# Substitutions in an antibody Fv designed against a VapC toxin

The target was a type II toxin-antitoxin system VapC family toxin from Thermodesulfobacteriota.

Target (residues unprefixed): MSCLLDTHALLWTLFDPSRLGTKATDCIQNPDVTVSVSIVSLWEISLKYATGKLELSGVVPDDFPAIVRQSGFELLPIDACDAATFHHLPRMEHKDPFDRLIIWQAISHKLTLISHDSAFAAYRKLGLKVLW

Starting Fv (heavy chain H: and light chain L:, each numbered sequentially): VH: DVQLQESGPSLVKPSQTLSLTCSVTGDSHTNFLFSWIRKFPGNRLEYMGYVNSSGRRGYNPSLKSRISITRDTSKNQYYLDLNSVTTEDTATYYCANLPKPYWGQGTLVTVSA VL: DIVLTQSPATLSVTPGNSVSLSCRASQSVENDLHWYQQKSHESPRLLIKFVSKLVSGIPSRFSGSGSGTDFTLSINSVETEDFGMYFCQQSFSPPMTFGGGTKLEIK

Structure prediction before any mutation:
């Protein structure tokens, strides 16, 4: 089983794991599960930190590649195919470009997305698997 | 500020289990990852393993069959168990809280018959 | 495992002179390479993270460079408090690994 964290799930895993759902917690704690973090989440964190929309205590965005890898998670890059084929993802009512790219990566790489966002349910008919 | 202090026996006999405790004091609201690292008598450092804030654990493959890292969040303590030790496990053992990092003072453990 | 090879093993220097310490990785670690100092009877201290980013409170005479597989820690005008062990560490691929260290000692 291979999972992909969305940005909020990543931040809760690191800063406030009590907010994780029960199934999400079980998945993240299981050493036999590959848990990935998209570089899109790192970009989102860096952008929101720079604009004041995200506060970080004791760390800066520059630390996240090491934090993710040292936590036993894998970084998932955006490959050229993912970037070029993104236009196949319907807009629906979800407009956040970071979320949409992470959803596309999850579908394209057949990863189960760990997310609390109920708006992602609309993408299940496109092959998205969501866990919380 | 966060302070880490290792405690446990300084002498362990071969084939026994080495058990160490890392006690954490101070403001720990940003503690993501607790790791055990050891330094051998030749100054070689080895990363042994971790437990993160979500409870996920990971071990150096060279130790995987012998090592256990656990925690008690109510006591703010982290534990290392290393089974079936040999004289080659003689080292100074450190706990560390990454990514800041904060390191404990280290505790020397000698494995000797 | 990614092997980090540090050279030289020992470097003798007169205070006031400048030195460079080498760390070579067995495969690319990109920029996930960090430098620690450890003085006698002390815990390791992080000097530089991500190749070249000086940690707050570390003197500016320390600097780092490199990428991929070849990295350098430079100390400009070595001071007496700089003597001790220096380790590189990679955080690119588990398990995290350290170099064998370079001992910086007074000439």
């Amino acid at each position: 089983m291979s999972c992909l964290l969305d940005t909020h799930a990543l931040l809760w895993t690191l800063f406030d794991p009590s907010r994780l759902g029960t199934k999400a917690t079980d998945c993240i704690q299981n050493p036999d599960v590959t848990v990935s973090v998209s570089i899109v989440s790192l970009w989102e964190i860096s952008l929101k930190y720079a604009t004041g929309k995200l506060e970080l205590s004791g760390v800066v965005p520059d630390d996240f590649p090491a934090i993710v890898r040292q936590s036993g998670f894998e970084l998932l890059p955006i490959d050229a195919c993912d970037a070029a084929t993104f236009h196949h993802l319907p807009r629906m009512e979800h407009k956040d470009p970071f979320d949409r790219l992470i959803i596309w990566q999850a579908i394209s790489h057949k990863l189960t997305l760990i997310s609390h966002d109920s708006a992602f349910a609309a993408y299940r008919k496109l092959g998205l698997k969501v866990l919380w | 500020d966060v302070q880490l202090q290792e405690s446990g026996p300084s002498l362990v006999k071969p084939s026994q289990t080495l058990s160490l405790t890392c006690s954490v004091t101070g403001d720990s609201h940003t503690n993501f990852l607790f790791s055990w690292i050891r330094k051998f008598p030749g100054n070689r450092l080895e990363y042994m393993g971790y437990v993160n804030s979500s409870g996920r654990r990971g071990y150096n493959p060279s130790l995987k069959s012998r090592i256990s890292i656990t925690r008690d969040t109510s006591k703010n303590q982290y534990y290392l168990d290393l089974n079936s030790v040999t004289t080659e496990d003689t080292a100074t053992y450190y706990c560390a809280n990454l990514p800041k990092p904060y390191w404990g003072q280290g505790t020397l453990v000698t494995v000797s018959a | 495992d990614i092997v980090l090879t540090q050279s030289p093993a020992t470097l003798s220097v007169t205070p006031g002179n400048s030195v460079s310490l080498s760390c070579r990785a067995s495969q690319s670690v990109e920029n996930d390479l960090h430098w620690y100092q450890q003085k006698s009877h002390e815990s390791p201290r992080l000097l530089i993270k991500f190749v070249s980013k000086l940690v707050s409170g570390i003197p500016s005479r320390f600097s780092g460079s490199g990428s991929g597989t070849d990295f350098t820690l430079s100390i400009n005008s070595v001071e007496t408090e700089d003597f001790g062990m220096y380790f590189c560490q990679q955080s690119f691929s588990p398990p995290m690994t350290f170099g064998g260290g370079t001992k910086l000692e007074i000439k």

All structures and effects on binding are a prediction model's plausible guesses, and none was measured.

## 1. H:Ser54, H:Arg56 and L:Ser91

The first variant combined H:Ser54 to Gly and H:Arg56 to Ile in CDR-H2 with L:Ser91 to Asp in CDR-L3. It ranked far worse than the starting design, which remained the current lead.

H:Arg56 had hydrogen-bonded to the target backbone at Ile28, Asn30, Val33 and Gly72, which an isoleucine side chain cannot do. H:Ser54 had made a backbone hydrogen bond to Gln29, and L:Ser91 had rested against Gln70. The model could not place the variant reliably, so its new contacts were unknown.

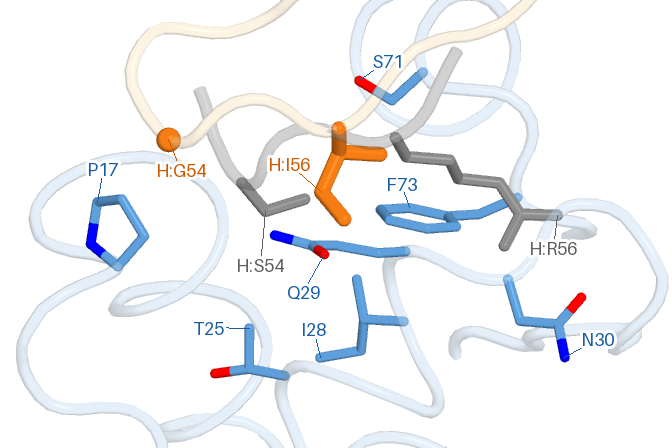
H:Arg56 to Ile and H:Ser54 to Gly, overlaid on the earlier pose near Ile28, Gln29 and Asn30, with old side chains gray, new ones orange and target residues blue. The close-ups each come from a single predicted structure, whose polar contacts are dashed; the text counts only contacts that most of the models share.

## 2. H:Thr30, L:Phe50 and L:Phe92

H:Thr30 to His (CDR-H1), L:Phe50 to Lys (CDR-L2) and L:Phe92 to Glu (CDR-L3) together gave a large predicted loss.

H:Thr30 had only grazed Ser57 and Gly58, whereas L:Phe50 and L:Phe92 had lain against the helical residues Ala66 and Arg69, respectively. Exchanging both rings for charges may have removed useful packing, but no dependable pose emerged to check this.

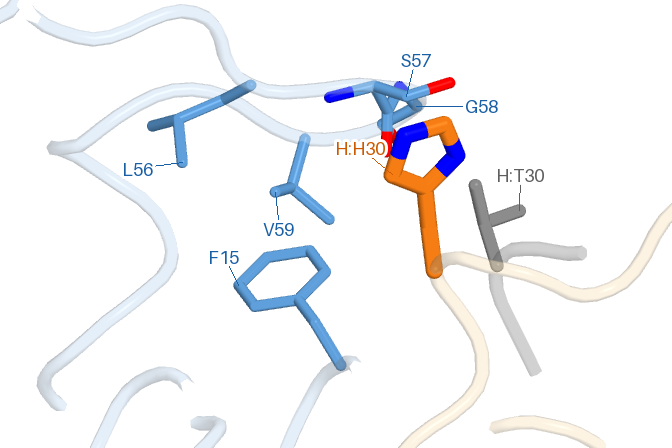
H:Thr30 to His, overlaid on the earlier pose beside Ser57 and Gly58.

## 3. H:Ser54

With H:Ser54 to Ile alone, the Fv was more likely to bind, by the model, and this variant became the current lead.

Isoleucine kept serine's backbone hydrogen bond to Gln29 and added packing against Thr13, Pro17, Leu20, Thr25, Ile28 and Gln29. The branched hydrocarbon apparently filled a largely nonpolar hollow that serine was too small to occupy.

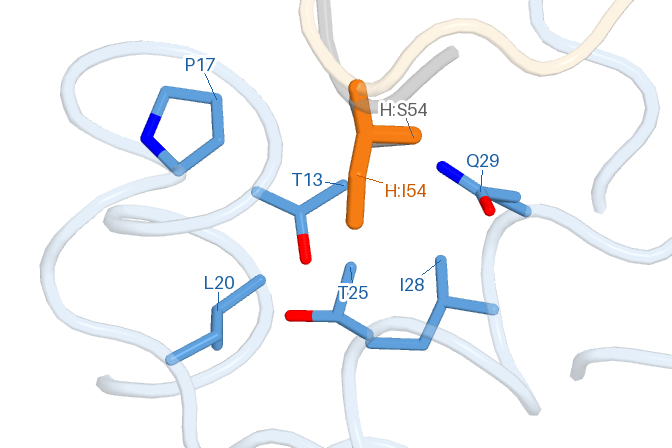
H:Ser54 to Ile among Thr13, Pro17, Leu20, Thr25, Ile28 and Gln29.

## 4. H:Phe32 and H:Pro99

Pairing H:Phe32 to Met (CDR-H1) with H:Pro99 to Leu (CDR-H3) brought a predicted gain, and both were carried forward.

The contacts offered little explanation. Methionine made no stable contact where phenylalanine had met Phe15 and Val59, and leucine lay against Ile67 as proline had. Nearby, H:Asn52 gained packing on Ser71, while H:Tyr50 lost its hydrogen bond to that residue's backbone.

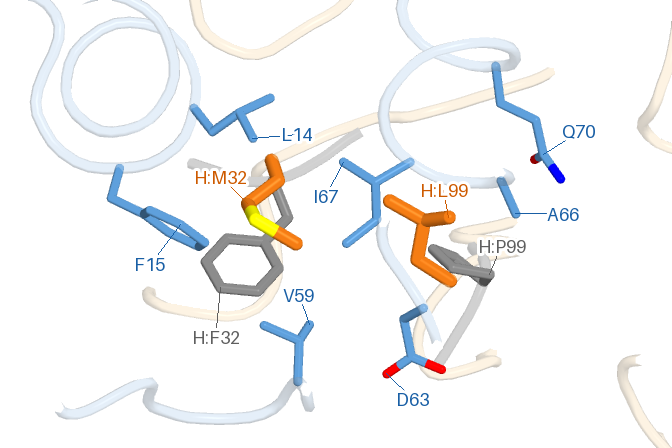
H:Pro99 to Leu and H:Phe32 to Met near Phe15, Val59 and Ile67.

## 5. H:Asn52, H:Ser53 and L:Asp32

This variant carried H:Asn52 to Leu and H:Ser53 to Leu in CDR-H2, plus L:Asp32 to Leu in CDR-L1. It came out ahead in the prediction and became the current lead.

H:Leu52 traded a hydrogen bond to the Ser71 backbone for packing against Ser71 and Phe73. H:Leu53 gave up hydrogen bonds to the Thr13 and Leu14 backbone and settled against Phe15 and Pro17. L:Leu32 lost the salt bridge to Arg69 and scarcely reached the target, while H:Met32 now met Leu14 and Ile67. Burying nonpolar surface plausibly outweighed the lost polar bonds, although no single substitution could be credited.

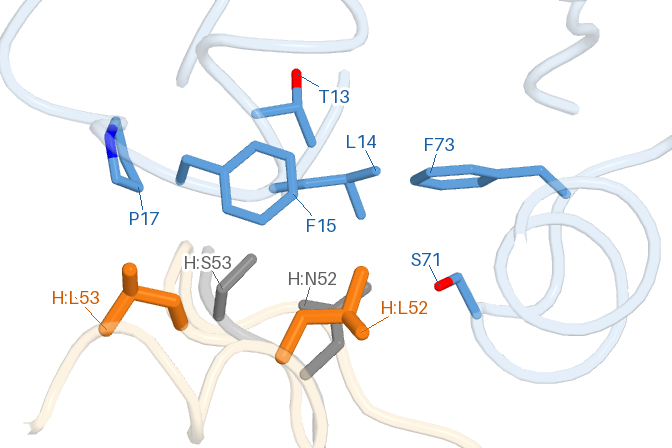
H:Ser53 to Leu and H:Asn52 to Leu beside Phe15, Pro17, Ser71 and Phe73.

## 6. H:Leu52, L:Phe50 and L:Gln89

H:Leu52 to Tyr, L:Phe50 to Asn and L:Gln89 to Thr (CDR-L3) left the variant far behind the current lead in the prediction.

The bulkier tyrosine touched Leu14 and Ser71 but no longer Phe73. L:Asn50 replaced the ring's packing across Asp62, Asp63 and Ala66 with a hydrogen bond to the Asp62 backbone, and L:Thr89 lost a faint contact with Gln70. H:Leu33 also came away from Gln70 and Ser71, suggesting a poorer fit along that helix.

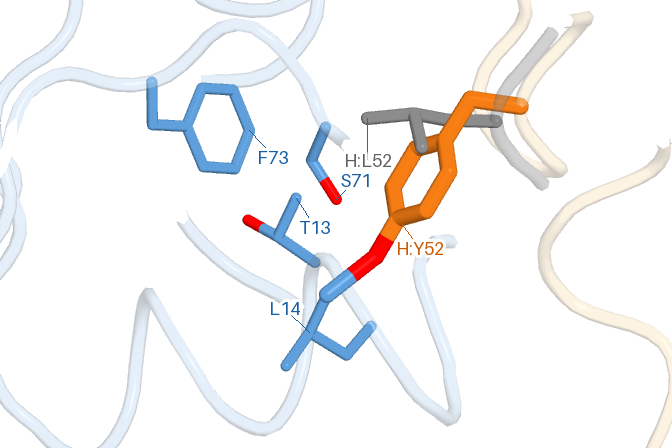
H:Leu52 to Tyr near Leu14, Ser71 and Phe73.

## 7. H:Thr30, H:Leu53 and H:Ile54

A variant with H:Thr30 to Gly, H:Leu53 to Gly and H:Ile54 to Arg was much less likely to bind, by the model.

H:Gly30 lost only a marginal contact, but H:Gly53 had no side chain to cover Phe15 and Pro17. H:Arg54 hydrogen-bonded to Thr25 and the backbone of Pro17 and Ser18, abandoning isoleucine's contacts with Thr13, Ile28 and Gln29. The new polar bonds presumably could not repay the lost nonpolar packing.

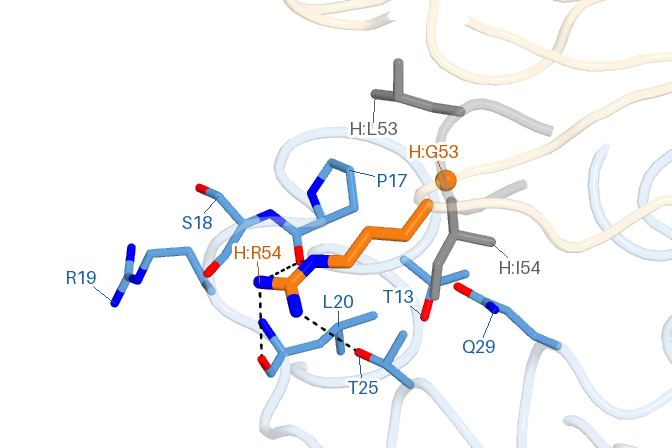
H:Ile54 to Arg and H:Leu53 to Gly near Pro17, Ser18 and Thr25.

## 8. H:Thr30, L:Ser91 and L:Phe92

The combination of H:Thr30 to Glu, L:Ser91 to Ala and L:Phe92 to Trp ranked about level with the current lead and was not kept.

H:Glu30 pressed closer to Gly58. Alanine lay against Gln70 as serine had, suggesting that the hydroxyl was dispensable, and tryptophan preserved both the packing and the backbone hydrogen bond at Arg69.

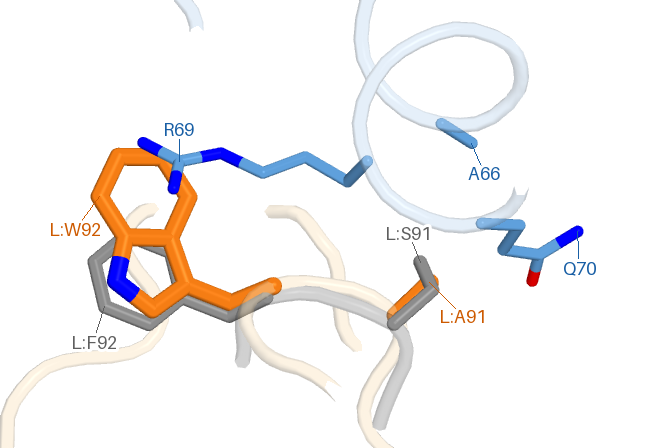
L:Ser91 to Ala and L:Phe92 to Trp beside Arg69 and Gln70.

## 9. H:Tyr50, H:Leu99 and L:Phe92

H:Tyr50 to Glu (CDR-H2), H:Leu99 to Ile and L:Phe92 to Thr produced no clear predicted change, so the current lead stood.

Glutamate lost tyrosine's packing and hydrogen bond at Ser71. H:Ile99 met Asp63, Ala66 and Ile67, where leucine had met Ala66 and Gln70. L:Thr92 no longer lay against Arg69 but kept the backbone hydrogen bond, which needs no particular side chain. New contacts, from H:His29 to Ser57 and H:Arg56 to Pro31, may have offset the losses.

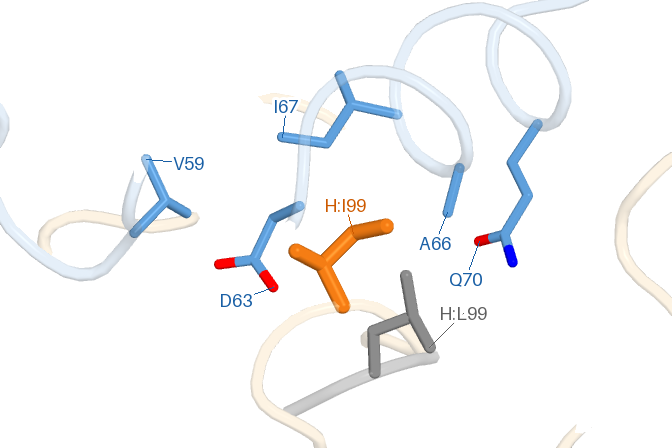
H:Leu99 to Ile near Asp63, Ala66, Ile67 and Gln70.

## 10. H:Leu98, L:Lys53 and L:Ser91

Substituting H:Leu98 to Ala (CDR-H3), L:Lys53 to Thr (CDR-L2) and L:Ser91 to Leu left the ranking essentially unchanged, and none was retained.

H:Ala98 lost a slight touch on Gln70, and L:Thr53 lost the salt bridge to Asp62. L:Leu91 reached Ala66 as well as Gln70, and L:Met96 gained contact with Arg69. Either the salt bridge contributed little or the added packing compensated.

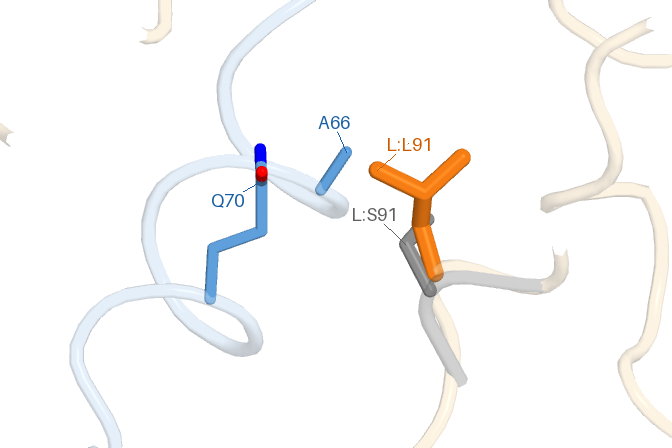
L:Ser91 to Leu against Ala66 and Gln70.

## 11. H:Tyr50, H:Leu52 and L:Phe50

With H:Tyr50 to Phe, H:Leu52 to Ile and L:Phe50 to Ile, the variant was about as likely to bind, by the model, and was set aside.

H:Phe50 lacked the hydroxyl that could bond to the Ser71 backbone but lay against Ser71 and Gly72. H:Ile52 reproduced leucine's contacts with Ser71 and Phe73. L:Ile50 retained only Asp62, while L:Leu32 picked up Ala66. Nonpolar replacements thus seemed tolerable at these sites.

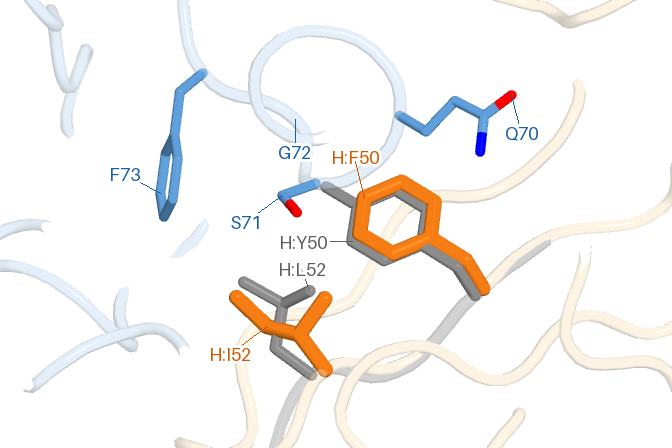
H:Tyr50 to Phe and H:Leu52 to Ile beside Ser71, Gly72 and Phe73.

## 12. H:Arg56

H:Arg56 to Asp, made on its own, ranked far worse than the current lead.

Arginine had hydrogen-bonded to the backbone of Ile28, Asn30 and Val33, where a helix gives way to a loop, and had lain against Gln29 and Phe73. Aspartate merely touched Ile28, and H:Ile54 lost Thr25. Exposed backbone carbonyls favor a long, positively charged donor, which neither aspartate nor the isoleucine of variant 1 could supply, a likely reason for the predicted loss.

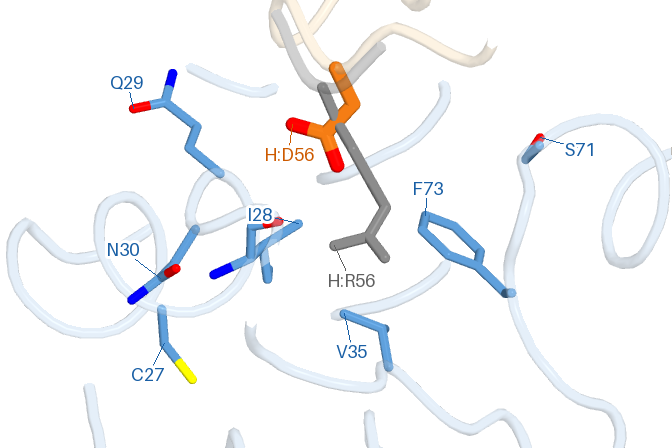
H:Arg56 to Asp near Ile28, Gln29, Asn30 and Phe73.

## 13. H:Tyr50, H:Leu53 and L:Phe50

H:Tyr50 to Gln, H:Leu53 to Ile and L:Phe50 to His came out even in the prediction and were not adopted.

H:Gln50 hydrogen-bonded to the backbone of Gln70 instead of Ser71. H:Ile53 kept Phe15 and Pro17 covered and added Leu14, consistent with an aliphatic preference there. L:His50 exchanged packing for a hydrogen bond to Asp63, and the salt bridge from L:Lys53 to Asp62 disappeared.

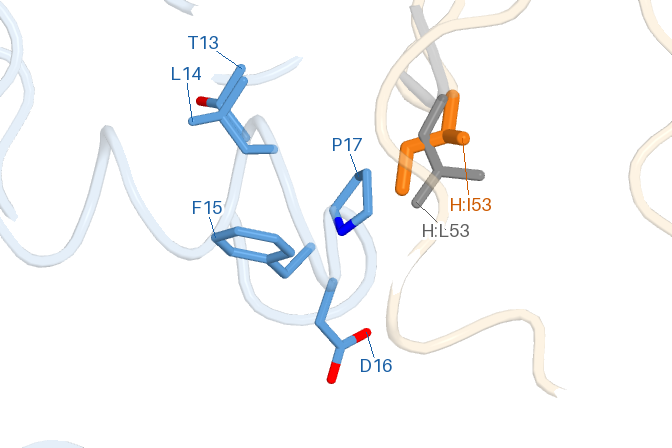
H:Leu53 to Ile against Leu14, Phe15 and Pro17.

## 14. H:Arg57 and L:Phe92

Neither a predicted gain nor a loss followed from H:Arg57 to Ala (CDR-H2) with L:Phe92 to Trp, and the current lead remained.

Unlike its neighbor H:Arg56, H:Arg57 had only brushed the target, at Pro31, and alanine did the same. Tryptophan again repeated phenylalanine's contacts with Arg69, so its larger ring apparently added nothing.

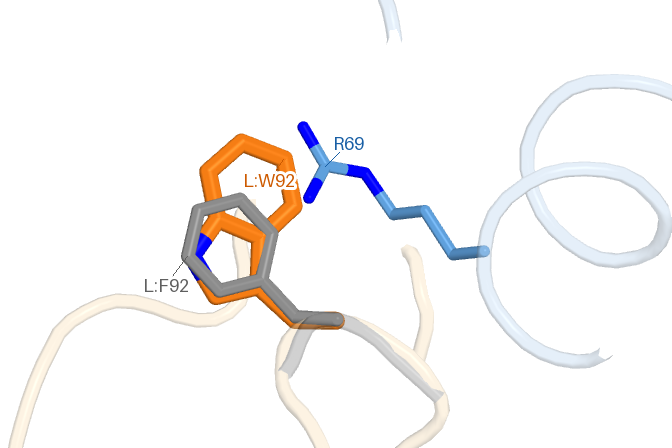
L:Phe92 to Trp beside Arg69.

## 15. H:Met32

The single substitution H:Met32 to Trp ranked much the same as the current lead and was not carried forward.

Tryptophan kept methionine's contacts with Leu14, Phe15 and Ile67 and added Val59, while H:Arg56 lost its packing on Phe73. This nonpolar patch seemed to accommodate extra bulk without rewarding it.

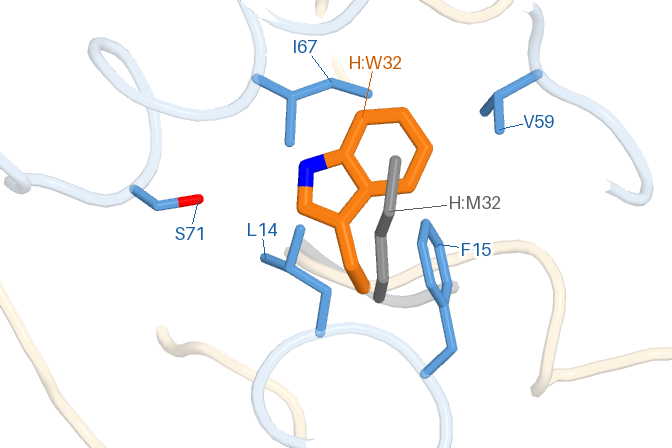
H:Met32 to Trp among Leu14, Phe15, Val59 and Ile67.

## 16. H:Leu52 and H:Leu53

H:Leu52 to Pro together with H:Leu53 to Phe caused a large predicted loss.

Proline no longer held Ser71 or Phe73, and phenylalanine kept Pro17 but lost Phe15. The binder's pose shifted, with H:Leu33 moving from Gln70 and Ser71 to Ile67. Proline's constrained backbone or the larger ring may have distorted CDR-H2, but their effects could not be separated.

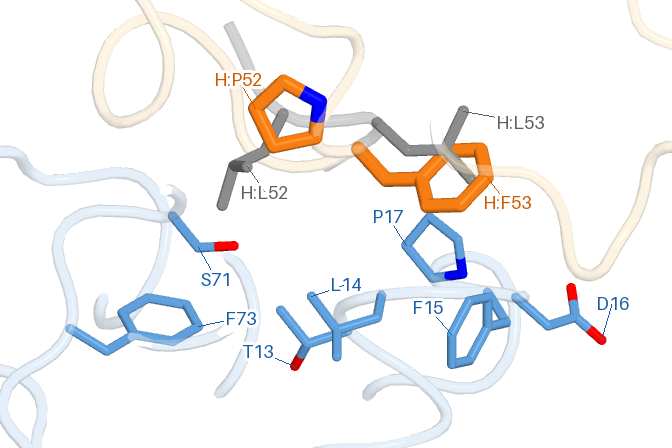
H:Leu53 to Phe and H:Leu52 to Pro near Phe15, Pro17, Ser71 and Phe73.

## What the predictions favored

Variant 5 was the best design overall, ranking far better than the start, with a confidently predicted interface. It carried H:Met32, H:Leu52, H:Leu53, H:Ile54, H:Leu99 and L:Leu32.

Its sequence was: VH: DVQLQESGPSLVKPSQTLSLTCSVTGDSHTNMLFSWIRKFPGNRLEYMGYVLLIGRRGYNPSLKSRISITRDTSKNQYYLDLNSVTTEDTATYYCANLLKPYWGQGTLVTVSA VL: DIVLTQSPATLSVTPGNSVSLSCRASQSVENLLHWYQQKSHESPRLLIKFVSKLVSGIPSRFSGSGSGTDFTLSINSVETEDFGMYFCQQSFSPPMTFGGGTKLEIK

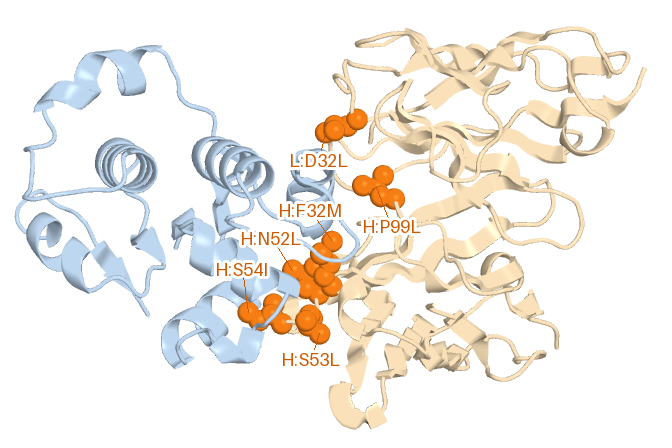
The whole final complex, with the target pale blue, the binder pale orange and side chains that differ from the start as orange spheres.

The predictions favored an interface centered on CDR-H2. The clearest preferences, each isolated by a single substitution, were for H:Arg56, donating hydrogen bonds to the target backbone around Ile28 to Val33, and H:Ile54, filling the hollow between Pro17 and Ile28. Combined substitutions pointed to leucine or isoleucine at H:52, against Ser71 and Phe73, and at H:53, against Phe15 and Pro17.

Supporting positions were more permissive. Methionine or tryptophan suited H:32 on the Leu14 and Phe15 patch, and leucine or isoleucine suited H:99 beside Ala66. Uncharged side chains of several sizes served at L:91 and L:92, along Gln70 and Arg69, and H:50 tolerated varied chemistry. The best design also paired L:Lys49 with Asp63, which went untested, and L:Lys53 with Asp62, which appeared expendable.

The model argued most directly against replacing H:Arg56 with an acid. Other choices to avoid, though seen only in combinations, were isoleucine at H:56, glycine or arginine at H:54, glycine or phenylalanine at H:53, tyrosine or proline at H:52, lysine or asparagine at L:50, and acidic residues at L:91 or L:92.